Engineer: The target is a Mind bomb SH3 repeat domain-containing protein, possibly just one domain of it, and the binder is an 85-residue minibinder.

Target sequence: MKRKNCVAGQCVQVKKKEQTNGWFQARYRGQFGIIKYLDDDGDVHVEFGDGSQDWGKPHELKKVQGDAS

Starting binder: SEPRRRMRRIAEEAARALGQDLSDEEYYELIPEYANNILQFLIAIGAPPARIMRTKREMKRAKDENKDPRVVLRKVYEIMLRVLQ

This is the structural model for those sequences.
Amino acid sequence: MKRKNCVAGQCVQVKKKEQTNGWFQARYRGQFGIIKYLDDDGDVHVEFGDGSQDWGKPHELKKVQGDAS
Amino acid sequence: SEPRRRMRRIAEEAARALGQDLSDEEYYELIPEYANNILQFLIAIGAPPARIMRTKREMKRAKDENKDPRVVLRKVYEIMLRVLQ
């Protein structure tokens, strides 16, 4: 996923395959979440359906069809 | 406090993992989990955002600089002990 598209409220899916230099926990692979924010290091913080949060690199995420409205 | 008790239990789990002969893949899978636990702990105790960011950067550097995931996990464990002080 491109960094410019990592905006708060965007629905994403964590990629199912392990990604190079990835930081999302393995339990989230394939899971859907909502981007909360992009931090100063360019890491994307995501909240998942159970209310838990994780962070990782934009390239670990796929944009879900973006009807956030 | 509840955050400190949880972090202490997690540190005990990390210490046990370091004492085992896990595969590299198994150690690699633990690193993001423990890193997230450390950051959630710092958030829960109200640590300044700058401290949280520095701690995250320290863990990323440990992973970037070390080929052996057991060494990376040991460094993450040392951070657990430091934040518990």

What is the site like?

Analyst: It spans mostly strands and loops, where the target's W23 and W55 lie near its acidic D39, D41 and D43. The binder faces it with helices 2 and 3. All structures and outcomes here are computed predictions, untested by experiment.

Engineer: The starting binder is our reference until a variant improves on it. Its K60, in helix 3, lies against target W23 and W55 and pairs with D43, near the target's like-charged K57. What does K60R do?

Analyst: Predicted affinity decreases sharply. No reliable bound structure emerges, so I can only infer that arginine's broader tip fits poorly beside the tryptophans, despite keeping the charge.

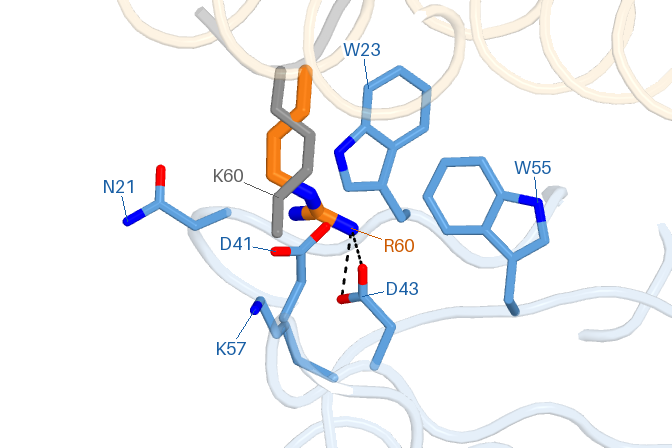
K60R, with the old side chain gray, the new one orange, and target residues including W23, D43 and W55 blue. Only one of the repeated predictions is pictured each time, with dashes for its possible hydrogen bonds; the description keeps to bonds found in a majority of the models.

Engineer: And A50E/K60Q? That changes the same lysine along with helix 3's A50, which has no stable target contact.

Analyst: The calculation strongly disfavors it and cannot place the binder with confidence. Glutamine cannot form a salt bridge with target D43, though the added glutamate may also matter.

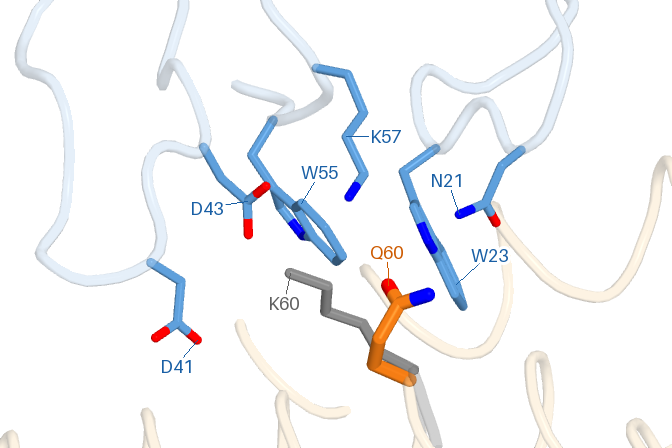
K60Q, overlaid on the reference pose, near target W23, D43 and W55.

Engineer: In helix 2, P32 rests against target W23 and Q25. What about P32G/K60R?

Analyst: It is predicted to bind far more weakly, with no dependable pose. K60R does that alone, so glycine's effect is hidden.

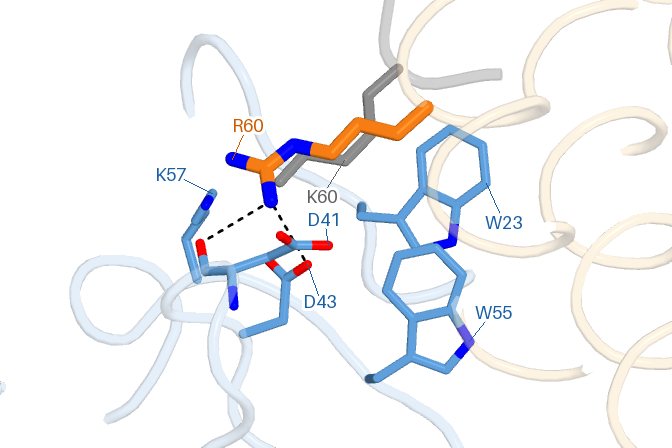
K60R beside target W23, D43 and W55.

Engineer: E29 in helix 2 grazes target R29, while K63 in helix 3 touches target W23 and hydrogen-bonds to the G22 backbone. How does E29D/K63R fare?

Analyst: Predicted affinity increases, and this becomes the reference. D29 forms a salt bridge with target R29, although it sits near the target's acidic E18. R63 keeps the lysine's contacts and also lies against target N21. Either the charge pair or the broader contact with the loop could be responsible.

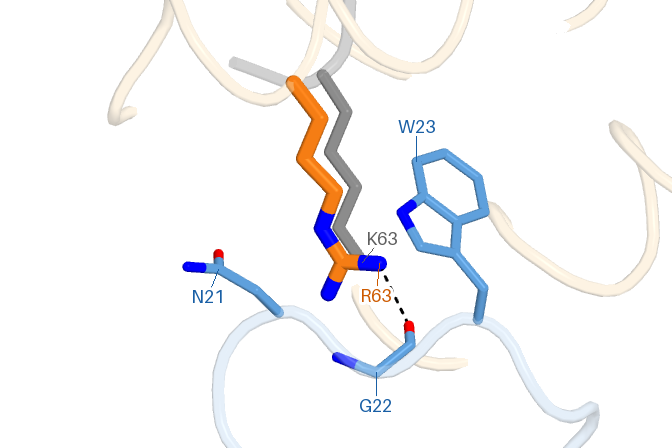
K63R with target N21, G22 and W23.

Engineer: What about P32N/K60E, replacing the proline by target W23 and the lysine by target D43?

Analyst: It is heavily disfavored by the calculation, and its placement is uncertain. Glutamate would probably repel target D43, but the two swaps are not separated.

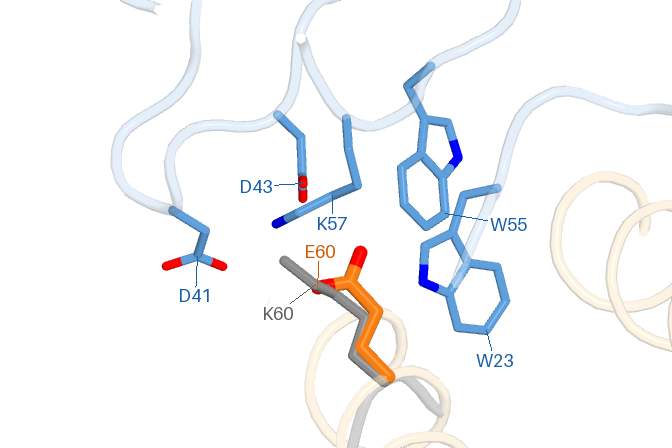
K60E, overlaid on the reference pose, near target D41, D43 and W55.

Engineer: Binder K60 and R63 both touch target W23. What happens with K60H/R63W?

Analyst: Predicted binding is much weaker, without a settled pose. Histidine is shorter than lysine and mostly neutral, and tryptophan may not reproduce arginine's bond to the target loop. Either could hurt.

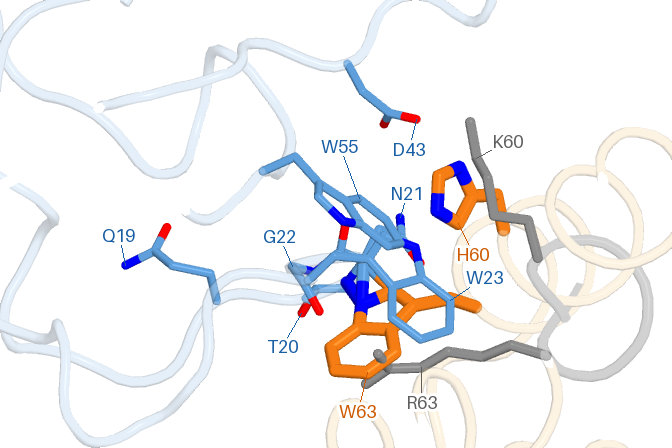
K60H/R63W among target N21, G22, W23, D43 and W55.

Engineer: A35 in helix 2 also contacts target W23. And A35L/K60H?

Analyst: Predicted affinity again decreases steeply, leaving no trustworthy contacts. Leucine might crowd the tryptophan, on top of the lysine's lost charge.

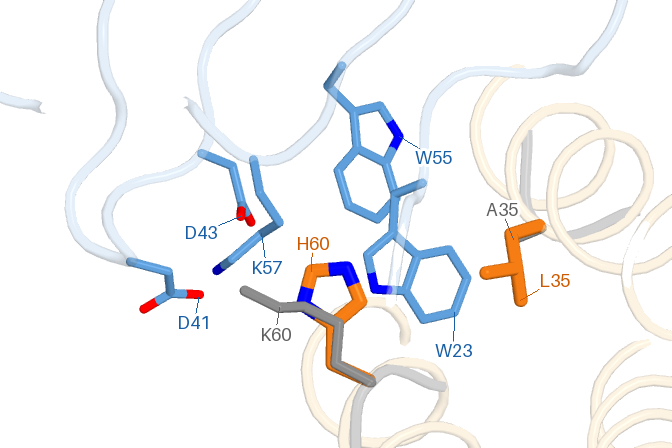
A35L/K60H, overlaid on the reference pose, near target W23, D43 and W55.

Engineer: What does P32V alone do, where the proline meets target W23 and Q25?

Analyst: The variant is predicted to bind far more weakly, and no clear complex forms. Valine is also nonpolar, which suggests that proline's ring shape or backbone constraint is what counts.

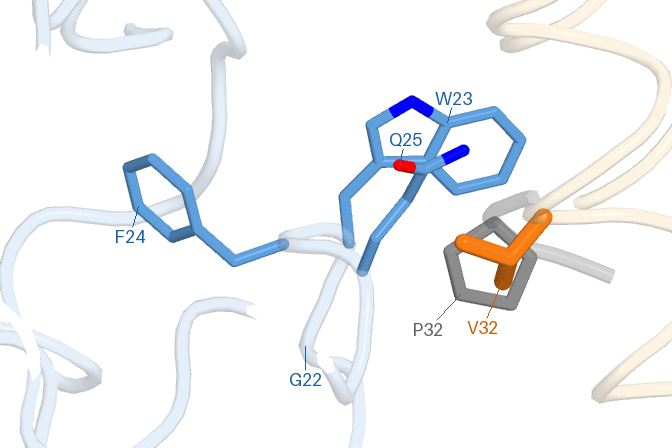
P32V beside target W23, F24 and Q25.

Engineer: In helix 3, M53 brushes target D39 and D41, while K56 pairs with target D39, D41 and D43 and leans on W55. What about M53I/K56L?

Analyst: The calculation strongly disfavors it and gives no firm pose. Removing a positive charge from that acidic patch is a plausible cause, though K56L is not isolated.

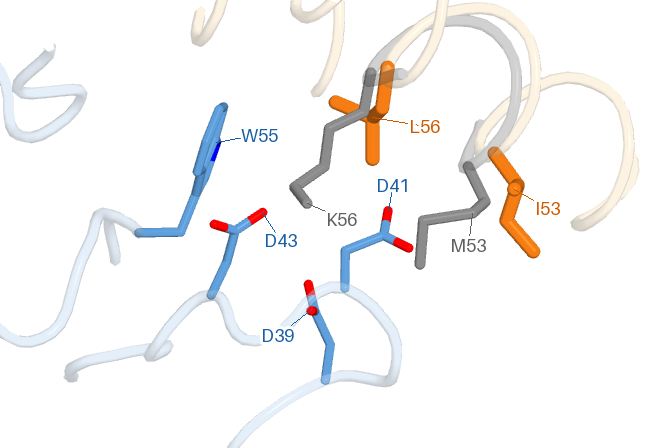
M53I/K56L, overlaid on the reference pose, with target D39, D41, D43 and W55.

Engineer: And M53R, at that light contact with target D39 and D41?

Analyst: Predicted affinity is essentially unchanged, so the reference stays. R53 finds no lasting partner. Binder N36 loses hydrogen bonds to target Q25 and D54, and binder K56 its bridge to target D41, at no evident net cost.

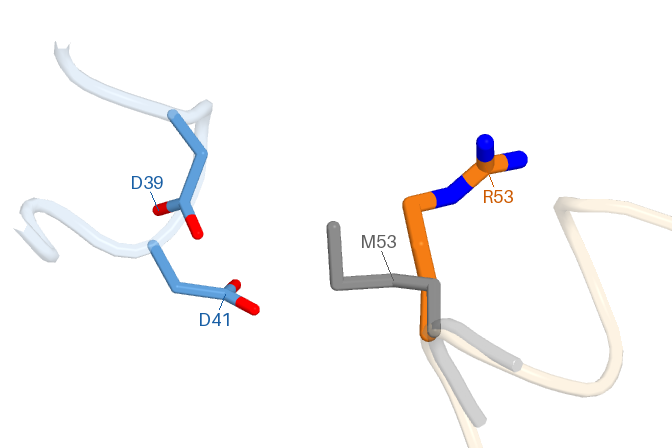
M53R near target D39 and D41.

Engineer: R57 in helix 3 pairs with target D41, and R63 lies along target N21, G22 and W23. How does R57N/R63F do?

Analyst: It is predicted to bind much more weakly, with its position unresolved. Asparagine lacks the charge and phenylalanine the hydrogen-bond donors, so both may contribute.

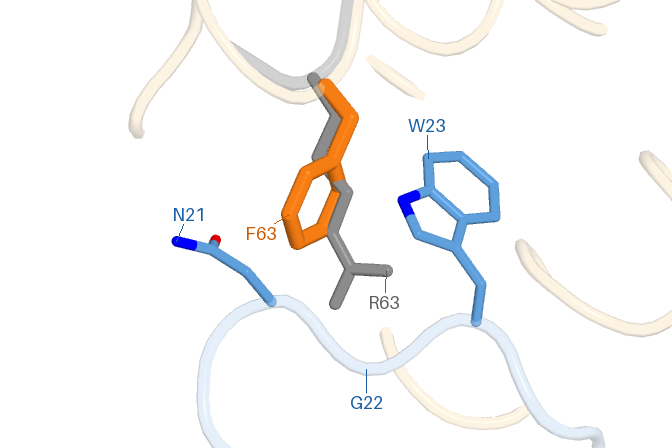
R63F, overlaid on the reference pose, by target N21, G22 and W23.

Engineer: Y28 in helix 2 only just reaches target E18. What does Y28R do?

Analyst: It is predicted to bind more tightly and becomes the reference. R28 makes a salt bridge with target E18, which apparently outweighs binder K56 losing its bridge to target D41 and its packing against D43.

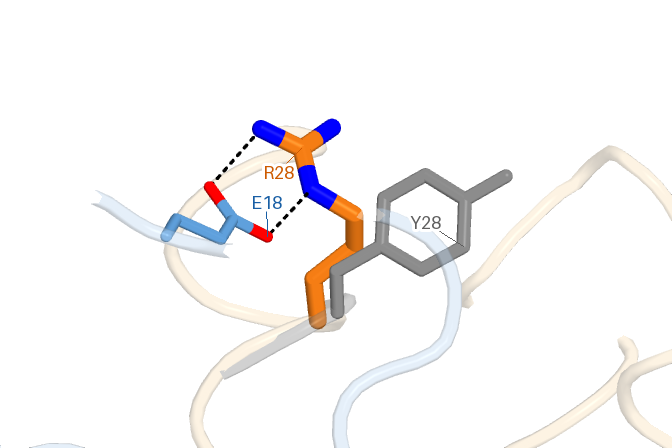
Y28R with target E18.

Engineer: What about K60T, where the lysine meets target W23, W55 and D43?

Analyst: Predicted affinity decreases greatly, and no convincing pose remains. Threonine is uncharged and probably too short to span those partners.

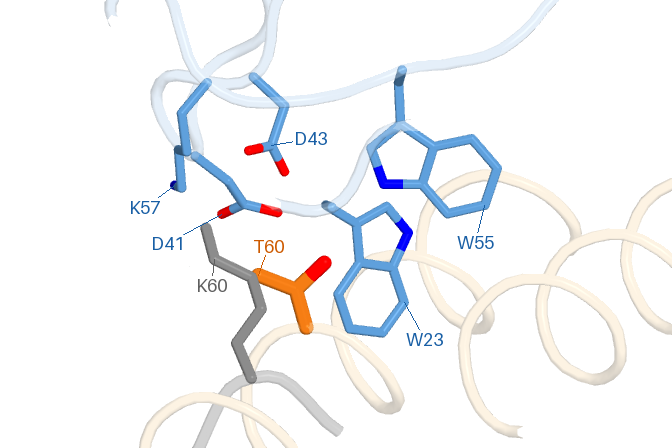
K60T near target W23, D43 and W55.

Engineer: R28Y/M59I replaces the arginine paired with target E18 and a helix 3 methionine that skims target W23. What follows?

Analyst: The calculation disfavors it. I59 settles against target W23, binder K56 regains target D41, and binder R63 bonds to the target's N21 backbone. But the bridge to target E18 is gone, which likely costs more.

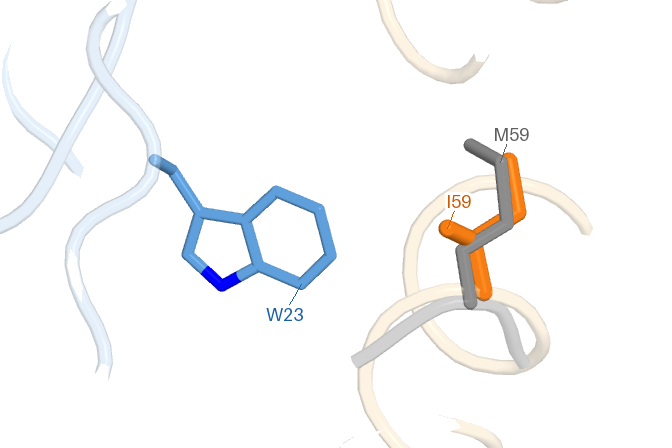
M59I beside target W23.

Engineer: L39 in helix 2 sits against target W55. And L39I?

Analyst: This variant is predicted to bind more weakly. Isoleucine hardly reaches that tryptophan, presumably because it branches closer to the backbone.

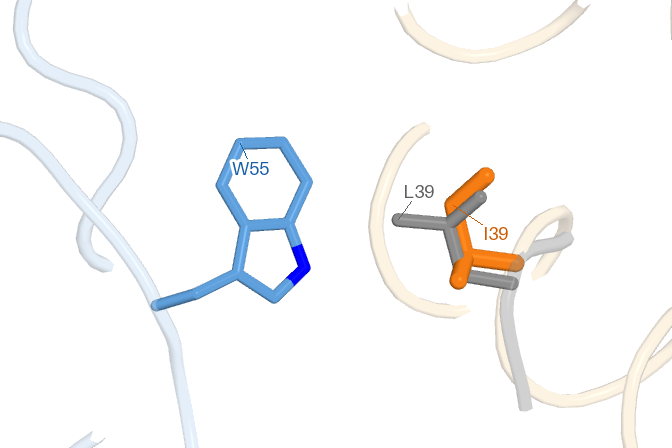
L39I beside target W55.

Engineer: What about P32G/K60M, at two positions touching target W23?

Analyst: It is strongly disfavored in the calculation, with no reliable arrangement. Methionine offers length without a charge for target D43, and glycine may loosen helix 2. Their shares are unknown.

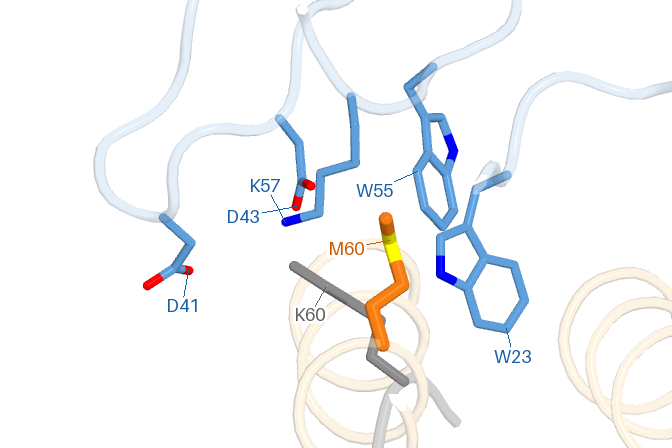
K60M with target W23, D43 and W55.

Engineer: And R63N alone, where arginine follows the target loop from N21 to W23?

Analyst: There is a large decrease in predicted affinity, and the binding mode is unclear. Asparagine can donate hydrogen bonds, but probably lacks the reach of lysine or arginine.

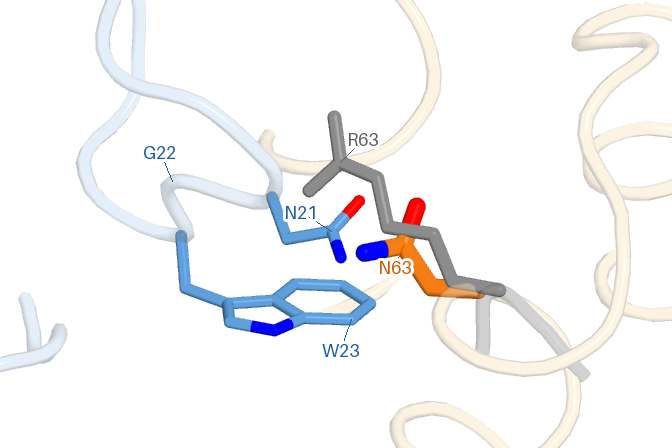
R63N, overlaid on the reference pose, near target N21, G22 and W23.

Engineer: N36 in helix 2 touches target Q25 and hydrogen-bonds to D54, while binder M59 grazes target W23. What does N36K/M59I do?

Analyst: It is predicted to bind far more tightly and becomes the reference. K36 forms a salt bridge with target D54, hydrogen-bonds to the W23 and W55 backbones, and lies against Q25 and W55. I59 meets target W23, and binder R28 now also rests on target E18. Binder A35 and R57 lose their packing against target W23 and D41, respectively. The lysine's network looks like the main gain, but no variant isolates it.

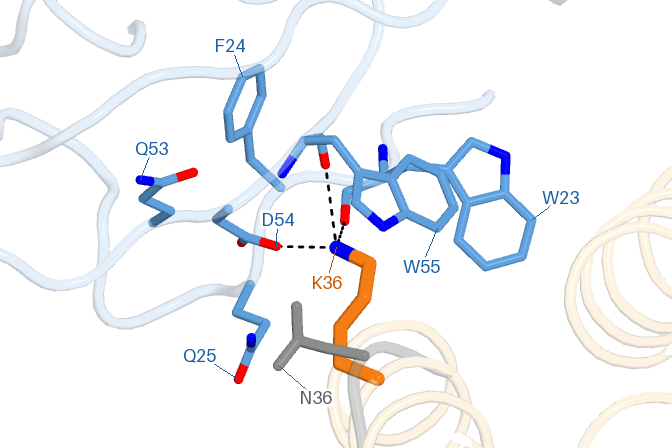
N36K among target W23, Q25, D54 and W55.

Engineer: What about P32E, at the proline against target W23 and Q25?

Analyst: Predicted affinity decreases drastically, with no well-defined complex. As with valine, losing the ring's fit may be the cause, and a charge may suit that spot poorly.

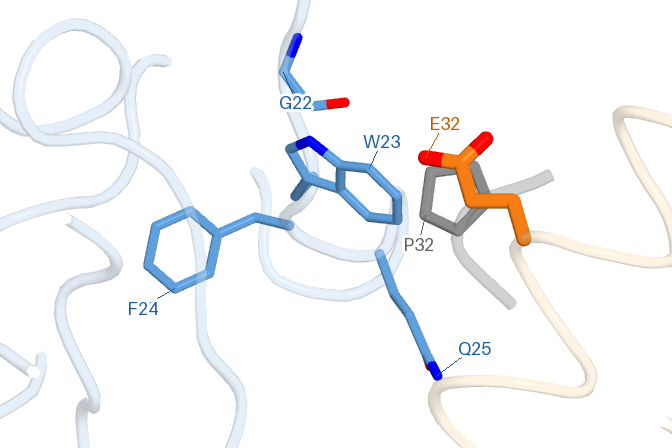
P32E beside target W23, F24 and Q25.

Engineer: Which design is best overall?

Analyst: The one carrying Y28R/E29D/N36K/M59I/K63R. It is predicted to bind far more tightly than the start, with a confidently modelled interface.

Final binder: SEPRRRMRRIAEEAARALGQDLSDEEYRDLIPEYAKNILQFLIAIGAPPARIMRTKREIKRARDENKDPRVVLRKVYEIMLRVLQ

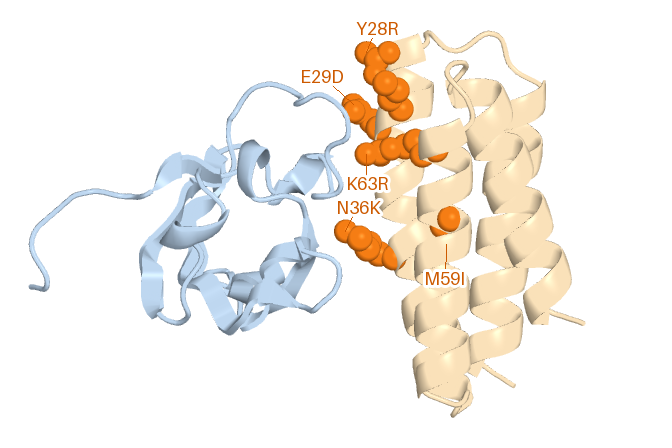
The final complex, with the target pale blue, the binder pale orange, and side chains that differ from the start as orange spheres.

Engineer: So what does this target want from a binder?

Analyst: The predictions favor long, positive side chains facing its acids: binder R28 at target E18, K36 at D54, K56 at D39 and D43, R57 at D41, and K60 at D43. Support for K36, K56 and R57 comes only from paired swaps, as does that for binder D29 opposite target R29. Binder position 63 appears to need a long hydrogen-bond donor, arginine or lysine, for the target's G22 backbone.

They also favor closely fitting nonpolar groups on the target's tryptophans: binder P32 and perhaps I59 on W23, and L39 on W55. The swaps to avoid are those that replace binder K60 or P32, shorten position 63, or move the branch at position 39. Even conservative changes such as K60R and L39I lower predicted affinity, so shape seems to matter alongside charge and hydrophobicity.